# Minibinder replacements against a tRNA-specific adenosine deaminase

The target is a tRNA-specific adenosine deaminase from unclassified Bdellovibrionales.

Target sequence: MNSDFYYMQLALKEAQTAYSINEVPVGVVVVDSKNLIICKSHNVRERNFSIFGHAELDAIDFISKNNKSWRLCDYTFYVTLEPCIMCMAALISARIKRLVFGAYDSKGGAISLGYNFSKDHRLNHSFPIVGGLIEDDCGALLRDFFKSKRK

Starting minibinder: MSKELLEFMEEVIREEAKKYGFSDEEIEEIVKEGKEYVKEYVKEFMKKYKKPHIISNEPEFTPASYARPVVNSGVKFFFEELLKRRQ

All structures and binding effects described here are predictions, and none has been measured.

## 1. Binder position 72

Relative to the starting design, our first parent, lysine in place of Asn72 is predicted to strongly disfavor complex formation. Asn72, in the binder's third helix, lies against the target's Met1 and Asn2 and hydrogen-bonds to the Asn2 backbone. The mutant cannot be placed reliably on the target. A long, charged lysine is probably a poor substitute for that short amide.

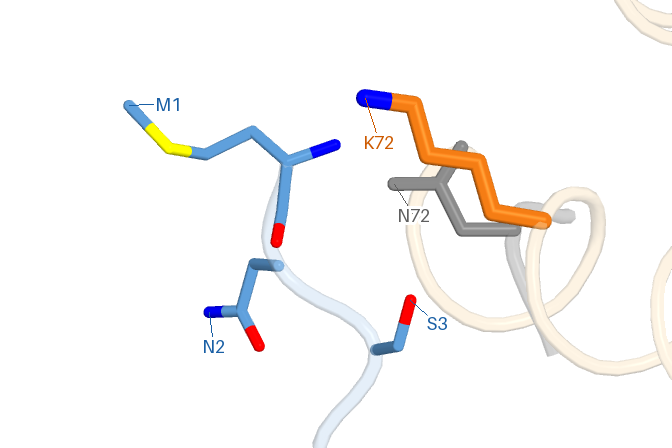
Lysine in place of Asn72 near the target's Met1, Asn2 and Ser3, with the old side chain gray, the new one orange and target residues blue. Dashes in these pictures mark polar contacts in a single prediction; the text counts only contacts that most of the models share.

## 2. Binder positions 55, 58 and 69

With tyrosine in place of Ile55, aspartate in place of Glu58 and glutamate in place of Pro69, the mutant underperforms the parent in predicted binding. On the binder's strand, Tyr55 keeps isoleucine's contacts with the target's Phe101, Tyr104, Ile111 and Ile129, adding a hydrogen bond to Tyr104. In the following loop, Asp58 keeps the salt bridge to target Arg98 but loses Val130.

Glu69, in the third helix, gains hydrogen bonds to the target's Ser3 and Asp4 backbone, but brings its charge close to Asp4's. Binder Ser56 also loses its backbone bond to target Ile129. Repulsion and weaker strand pairing may outweigh the new bonds.

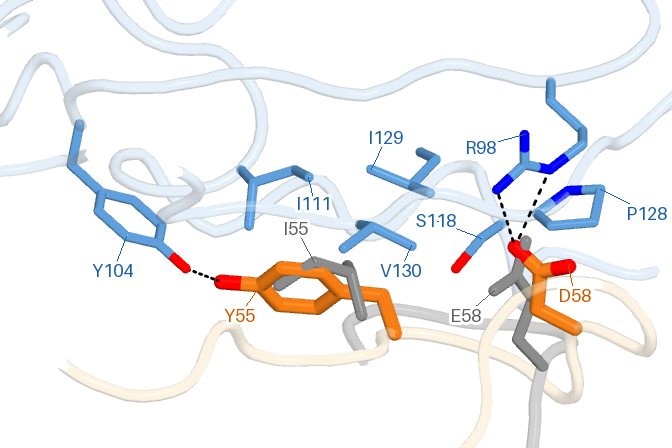
Tyrosine in place of Ile55 and aspartate in place of Glu58, with target Arg98, Tyr104, Ile111 and Ile129.

## 3. Binder positions 48, 73 and 77

With histidine in place of Lys48, isoleucine in place of Ser73 and tyrosine in place of Phe77, predicted binding is severely impaired. In the parent, Lys48 of the second helix forms a salt bridge with target Asp137, while Ser73 and Phe77 meet the target helix bearing Tyr6 and Gln9. No dependable complex emerges. Histidine is mostly uncharged and isoleucine cannot make serine's side-chain hydrogen bonds, so either could contribute.

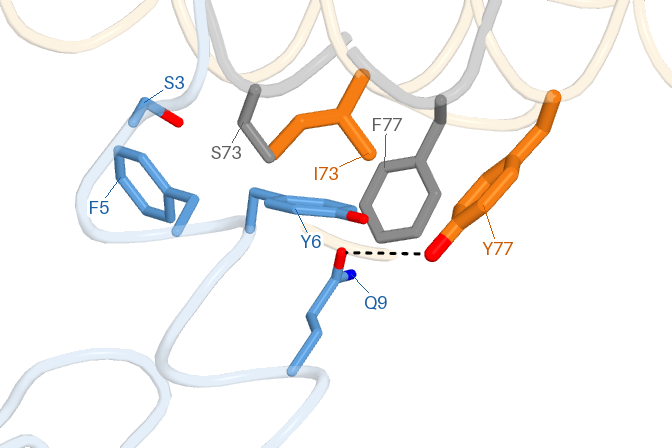
Isoleucine in place of Ser73 and tyrosine in place of Phe77, with target Phe5, Tyr6 and Gln9.

## 4. Binder positions 58, 64 and 66

Aspartate in place of Glu58, with glutamate in place of both Ala64 and Tyr66, is a large predicted loss for binding. Ala64 has no lasting target contact, but Tyr66, also in the third helix, rests on the target's Phe5. The mutant's position is unresolved. Trading an aromatic ring for a charge beside Phe5 is a plausible cost, as is shortening the partner of target Arg98.

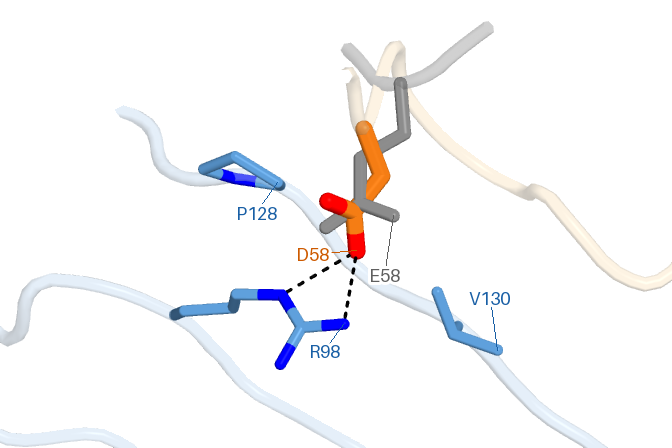
Aspartate in place of Glu58, with target Arg98, Pro128 and Val130.

## 5. Binder positions 41, 50 and 53

If we put threonine in place of Tyr41, leucine in place of Lys50 and asparagine in place of His53, the binder is expected to bind much worse. Tyr41 reaches from the second helix to hydrogen-bond with target Gln9, while loop residue Lys50 only grazes Gly132. His53, on the strand, bonds to the target's Tyr104 and pairs with the Gly131 backbone. The shorter side chains at 41 and 53 may miss their partners, but there is no trustworthy model to check.

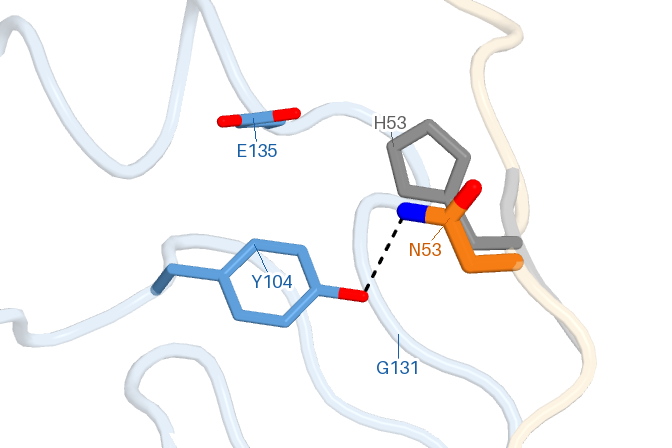
Asparagine in place of His53, with target Tyr104, Gly131 and Glu135.

## 6. Binder positions 49, 56 and 69

Relative to the parent, serine in place of Tyr49, isoleucine in place of Ser56 and tyrosine in place of Pro69 seem to disfavor the modelled complex. Loop residue Tyr49 covers target Ile134 and hydrogen-bonds to Asp137, and serine does neither. Ile56 keeps the strand pairing but lacks the hydroxyl that bonds to target Ser118. Tyr69 touches the target's Asn2 and Phe5, as proline does. Binder His53 also loses its bond to target Tyr104, and the accumulated losses probably explain the decline.

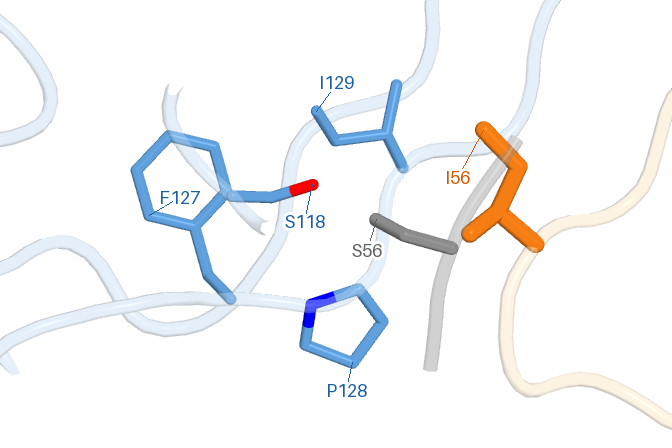
Isoleucine in place of Ser56, with target Ser118, Pro128 and Ile129.

## 7. Binder position 52

Tryptophan in place of Pro52 falls far short of the parent in predicted binding. Pro52 sits just before the binder's strand, tucked against the target's Phe5 and Leu133. The mutant finds no convincing placement. I suspect the site needs proline's compactness, its backbone rigidity, or both.

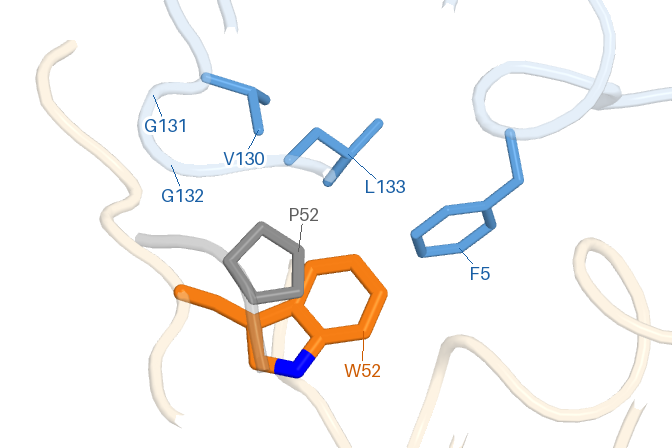
Tryptophan in place of Pro52, with target Phe5, Gly132 and Leu133.

## 8. Binder positions 49, 56 and 58

With serine in place of Tyr49, tyrosine in place of Ser56 and aspartate in place of Glu58, computed binding is greatly impaired. The original residues engage the target's Ile134 and Asp137, Ser118, and Arg98, respectively. How the mutant would sit is uncertain. Both larger residues tried at 56 accompany a decline, which hints at limited room, but both come with Ser49.

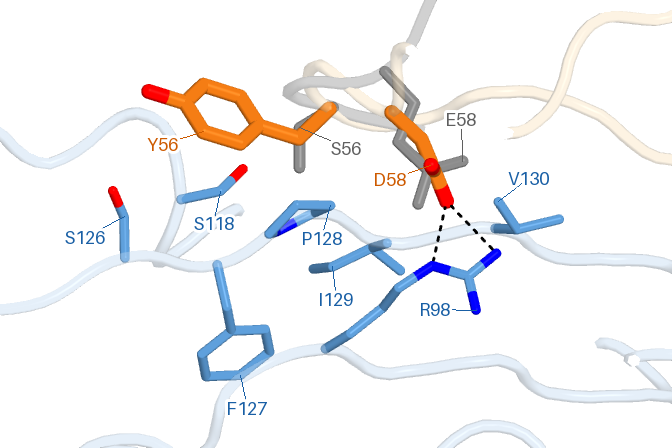
Tyrosine in place of Ser56 and aspartate in place of Glu58, with target Arg98, Ser118, Pro128 and Ile129.

## 9. Binder positions 48, 57 and 80

Arginine in place of Lys48, alanine in place of Asn57 and arginine in place of Glu80 are together predicted to be roughly binding-neutral. Arg48 preserves the salt bridge to target Asp137. Ala57 gives up most of asparagine's contact with target Pro128, and Arg80, at the interface's edge, approaches the like charge of target Lys13. Binder Phe61 gains contacts with the target's Asn2 and Phe5, perhaps compensating. The parent is retained.

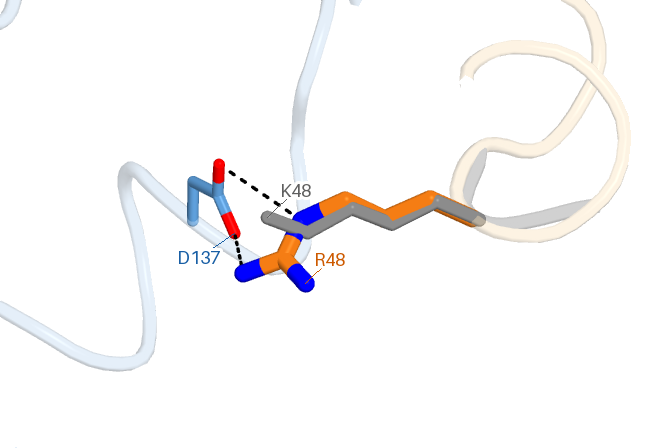
Arginine in place of Lys48, with target Asp137.

## 10. Binder positions 53, 55 and 80

With lysine in place of His53, tyrosine in place of Ile55 and proline in place of Glu80, the binder should bind worse, according to the prediction. His53 and Ile55 both contact target Tyr104 from the strand, whereas Glu80 only brushes Tyr6. No binding arrangement is well supported. The altered strand could be responsible, as could a proline disturbing the third helix.

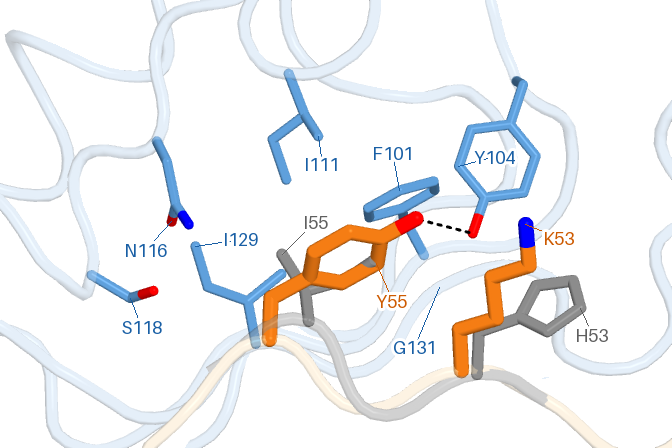
Tyrosine in place of Ile55 and lysine in place of His53, with target Phe101, Tyr104, Ile111 and Gly131.

## 11. Binder position 76

Relative to the parent, alanine in place of Lys76 is predicted to disfavor complex formation. From the third helix, lysine lies along the target's Ser3 and Tyr6, while alanine reaches only Tyr6. Lys76 makes no salt bridge with the target, so the cost probably reflects lost packing by its long side chain.

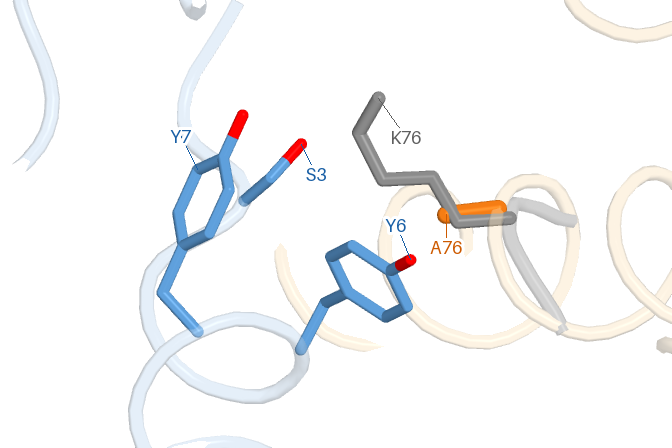
Alanine in place of Lys76, with target Ser3, Tyr6 and Tyr7.

## 12. Binder positions 12, 55 and 61

With phenylalanine in place of Val12, leucine in place of Ile55 and aspartate in place of Phe61, the mutant trails the parent badly in predicted binding. Val12, in the first helix, and Phe61, in the loop, scarcely reach the target's Met1 and Val130, respectively. No credible complex results. Leucine's different branching may fit poorly among the target's Phe101, Tyr104, Ile111 and Ile129, or the other replacements may unsettle the binder's fold.

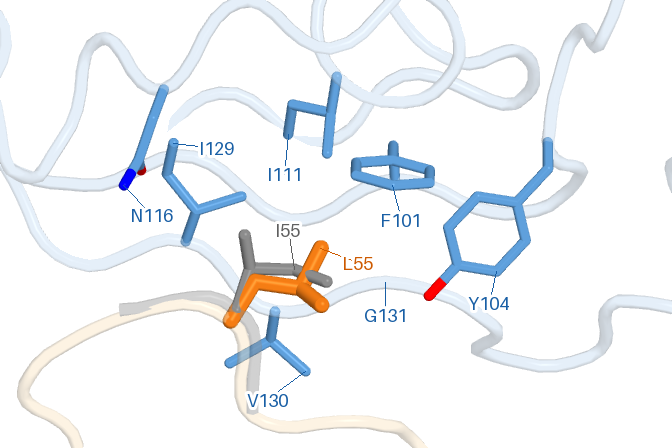
Leucine in place of Ile55, with target Phe101, Tyr104, Ile111 and Ile129.

## 13. Binder positions 60, 61 and 76

With proline in place of Glu60, tyrosine in place of Phe61 and alanine in place of Lys76, predicted binding is improved. The contacts do not explain this. Position 60 still has no persistent partner, 61 still only skims target Val130, and Ala76 again keeps Tyr6 but loses Ser3. Since Ala76 alone is unfavorable, I infer that the loop replacements help, perhaps through proline stiffening the loop, though their effects cannot be separated. All three are carried into the new parent.

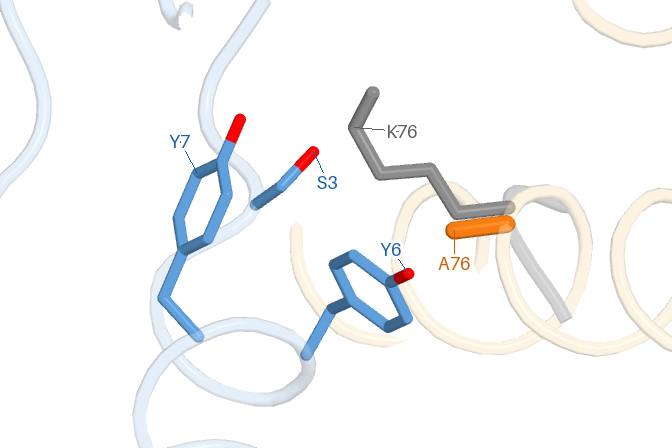
Alanine in place of Lys76, with target Ser3, Tyr6 and Tyr7.

## 14. Binder positions 45, 50 and 52

Tyrosine in place of Phe45, with arginine in place of both Lys50 and Pro52, is a heavy predicted loss for binding. Phe45, in the second helix, meets the target's Phe5 and Ile134, and Pro52 meets Phe5 and Leu133; Lys50 is peripheral. The mutant has no well-defined docking. A hydroxyl and a charge probably suit this nonpolar patch poorly, and arginine, like tryptophan earlier, is much larger than proline.

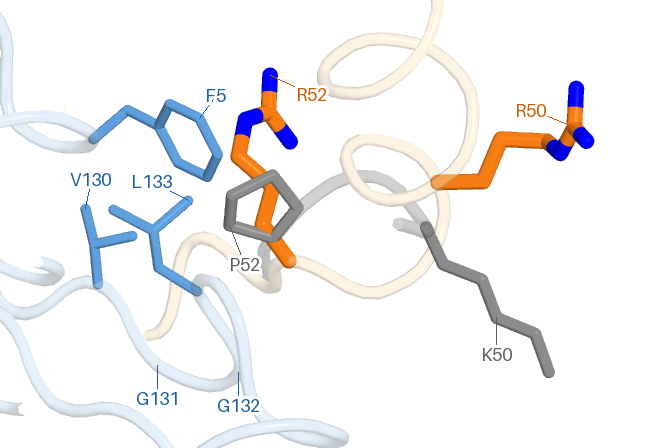
Arginine in place of both Pro52 and Lys50, with target Phe5, Gly132 and Leu133.

## 15. Binder positions 41, 55 and 76

If we put phenylalanine in place of Tyr41, serine in place of Ile55 and aspartate in place of Ala76, binding is expected to be far worse. These remove the hydroxyl that bonds to target Gln9, shrink the side chain filling the hydrophobic patch around Phe101, and set a charge by Tyr6. No reliable structure is obtained. Lost packing at 55 is my main suspect, but it is not isolated.

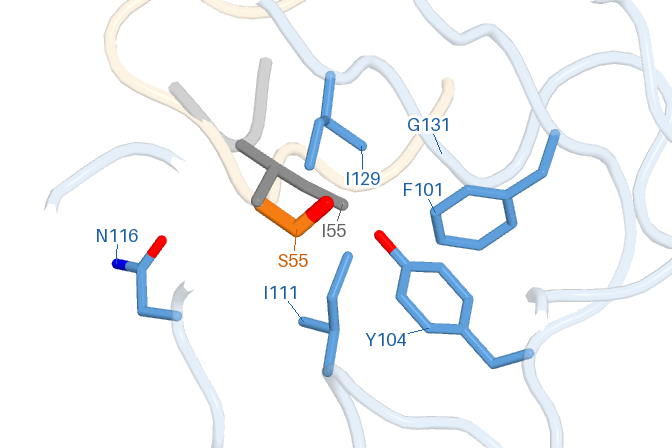
Serine in place of Ile55, with target Phe101, Tyr104, Ile111 and Ile129.

## 16. Binder position 69

Relative to the parent, valine in place of Pro69 is predicted to strongly favor complex formation. Valine touches the same target residues, Asn2 and Phe5. Nearby, binder Asn72 gains a backbone hydrogen bond with target Ser3, and Ser73 bonds to the Phe5 backbone, although Tyr41 loses its bond to Gln9.

A compact nonpolar residue without proline's backbone constraint may let the third helix seat better. Glutamate and tyrosine also remove proline, but are charged or bulky and come with other replacements. Val69 joins the parent.

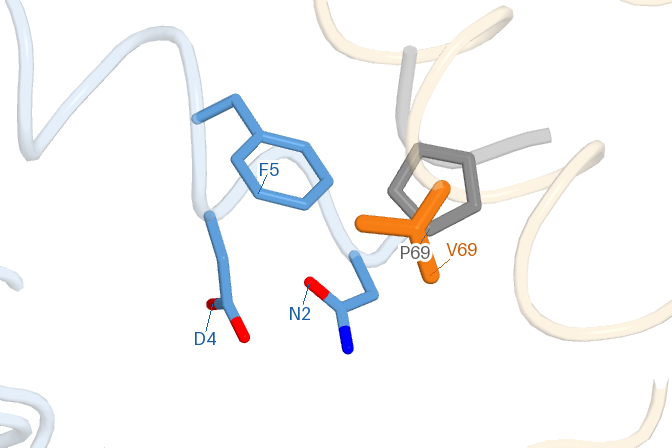
Valine in place of Pro69, with target Asn2, Asp4 and Phe5.

## 17. Binder position 58

Aspartate in place of Glu58, on its own, greatly underperforms the parent in predicted binding. Asp58 keeps the salt bridge to target Arg98 and the Pro128 contact, and touches Val130, while binder Tyr61 gains a bond to target Asp4. However, Asp58 no longer lies against Arg98, and binder Asn57 loses its packing and hydrogen bond with target Phe127. The shorter side chain may pull the loop out of position to reach Arg98. Every mutant containing Asp58 declines, and the parent stays.

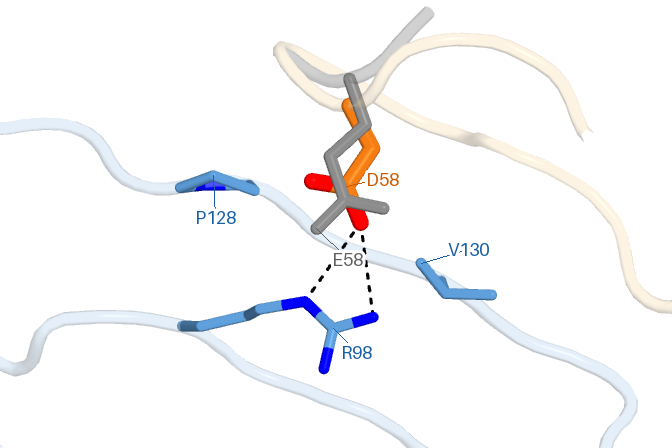
Aspartate in place of Glu58, with target Arg98, Pro128 and Val130.

## What the predictions favor

The best design is mutant 16, carrying Pro60, Tyr61, Val69 and Ala76. Its interface is confidently modelled, and its predicted binding is far better than that of the starting design.

Final sequence: MSKELLEFMEEVIREEAKKYGFSDEEIEEIVKEGKEYVKEYVKEFMKKYKKPHIISNEPPYTPASYARVVVNSGVAFFFEELLKRRQ

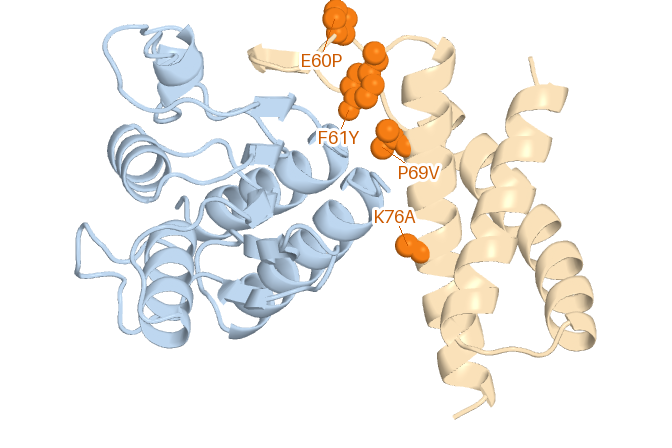
The final complex, with the target pale blue, the binder pale orange and side chains that differ from the start as orange spheres.

The predictions favor a binder strand paired with the target's Ile129 and Gly131. Along it, His53 bonds to target Tyr104, Ile55 fills the adjoining hydrophobic patch, and the small Ser56 bonds to target Ser118. Just beyond, position 58 needs glutamate's length to meet target Arg98.

Around the target's Phe5, the favored surface is largely nonpolar: Phe45, Pro52, Tyr66, Val69 and Val70. Short polar side chains at binder positions 72 and 73 bond to the target's N-terminal backbone, and Phe77 covers target Tyr6. Target Asp137 is served by binder Tyr49 and a positive charge at 48, apparently either lysine or arginine.

The clearest things to avoid, each tested alone, are tryptophan at 52, aspartate at 58 and lysine at 72. Alanine at 76 is also unfavorable alone, despite surviving in the final design. Combined replacements suggest, less firmly, avoiding charges against the target's Phe5, acids near its Asp4, and changes to the binder's strand.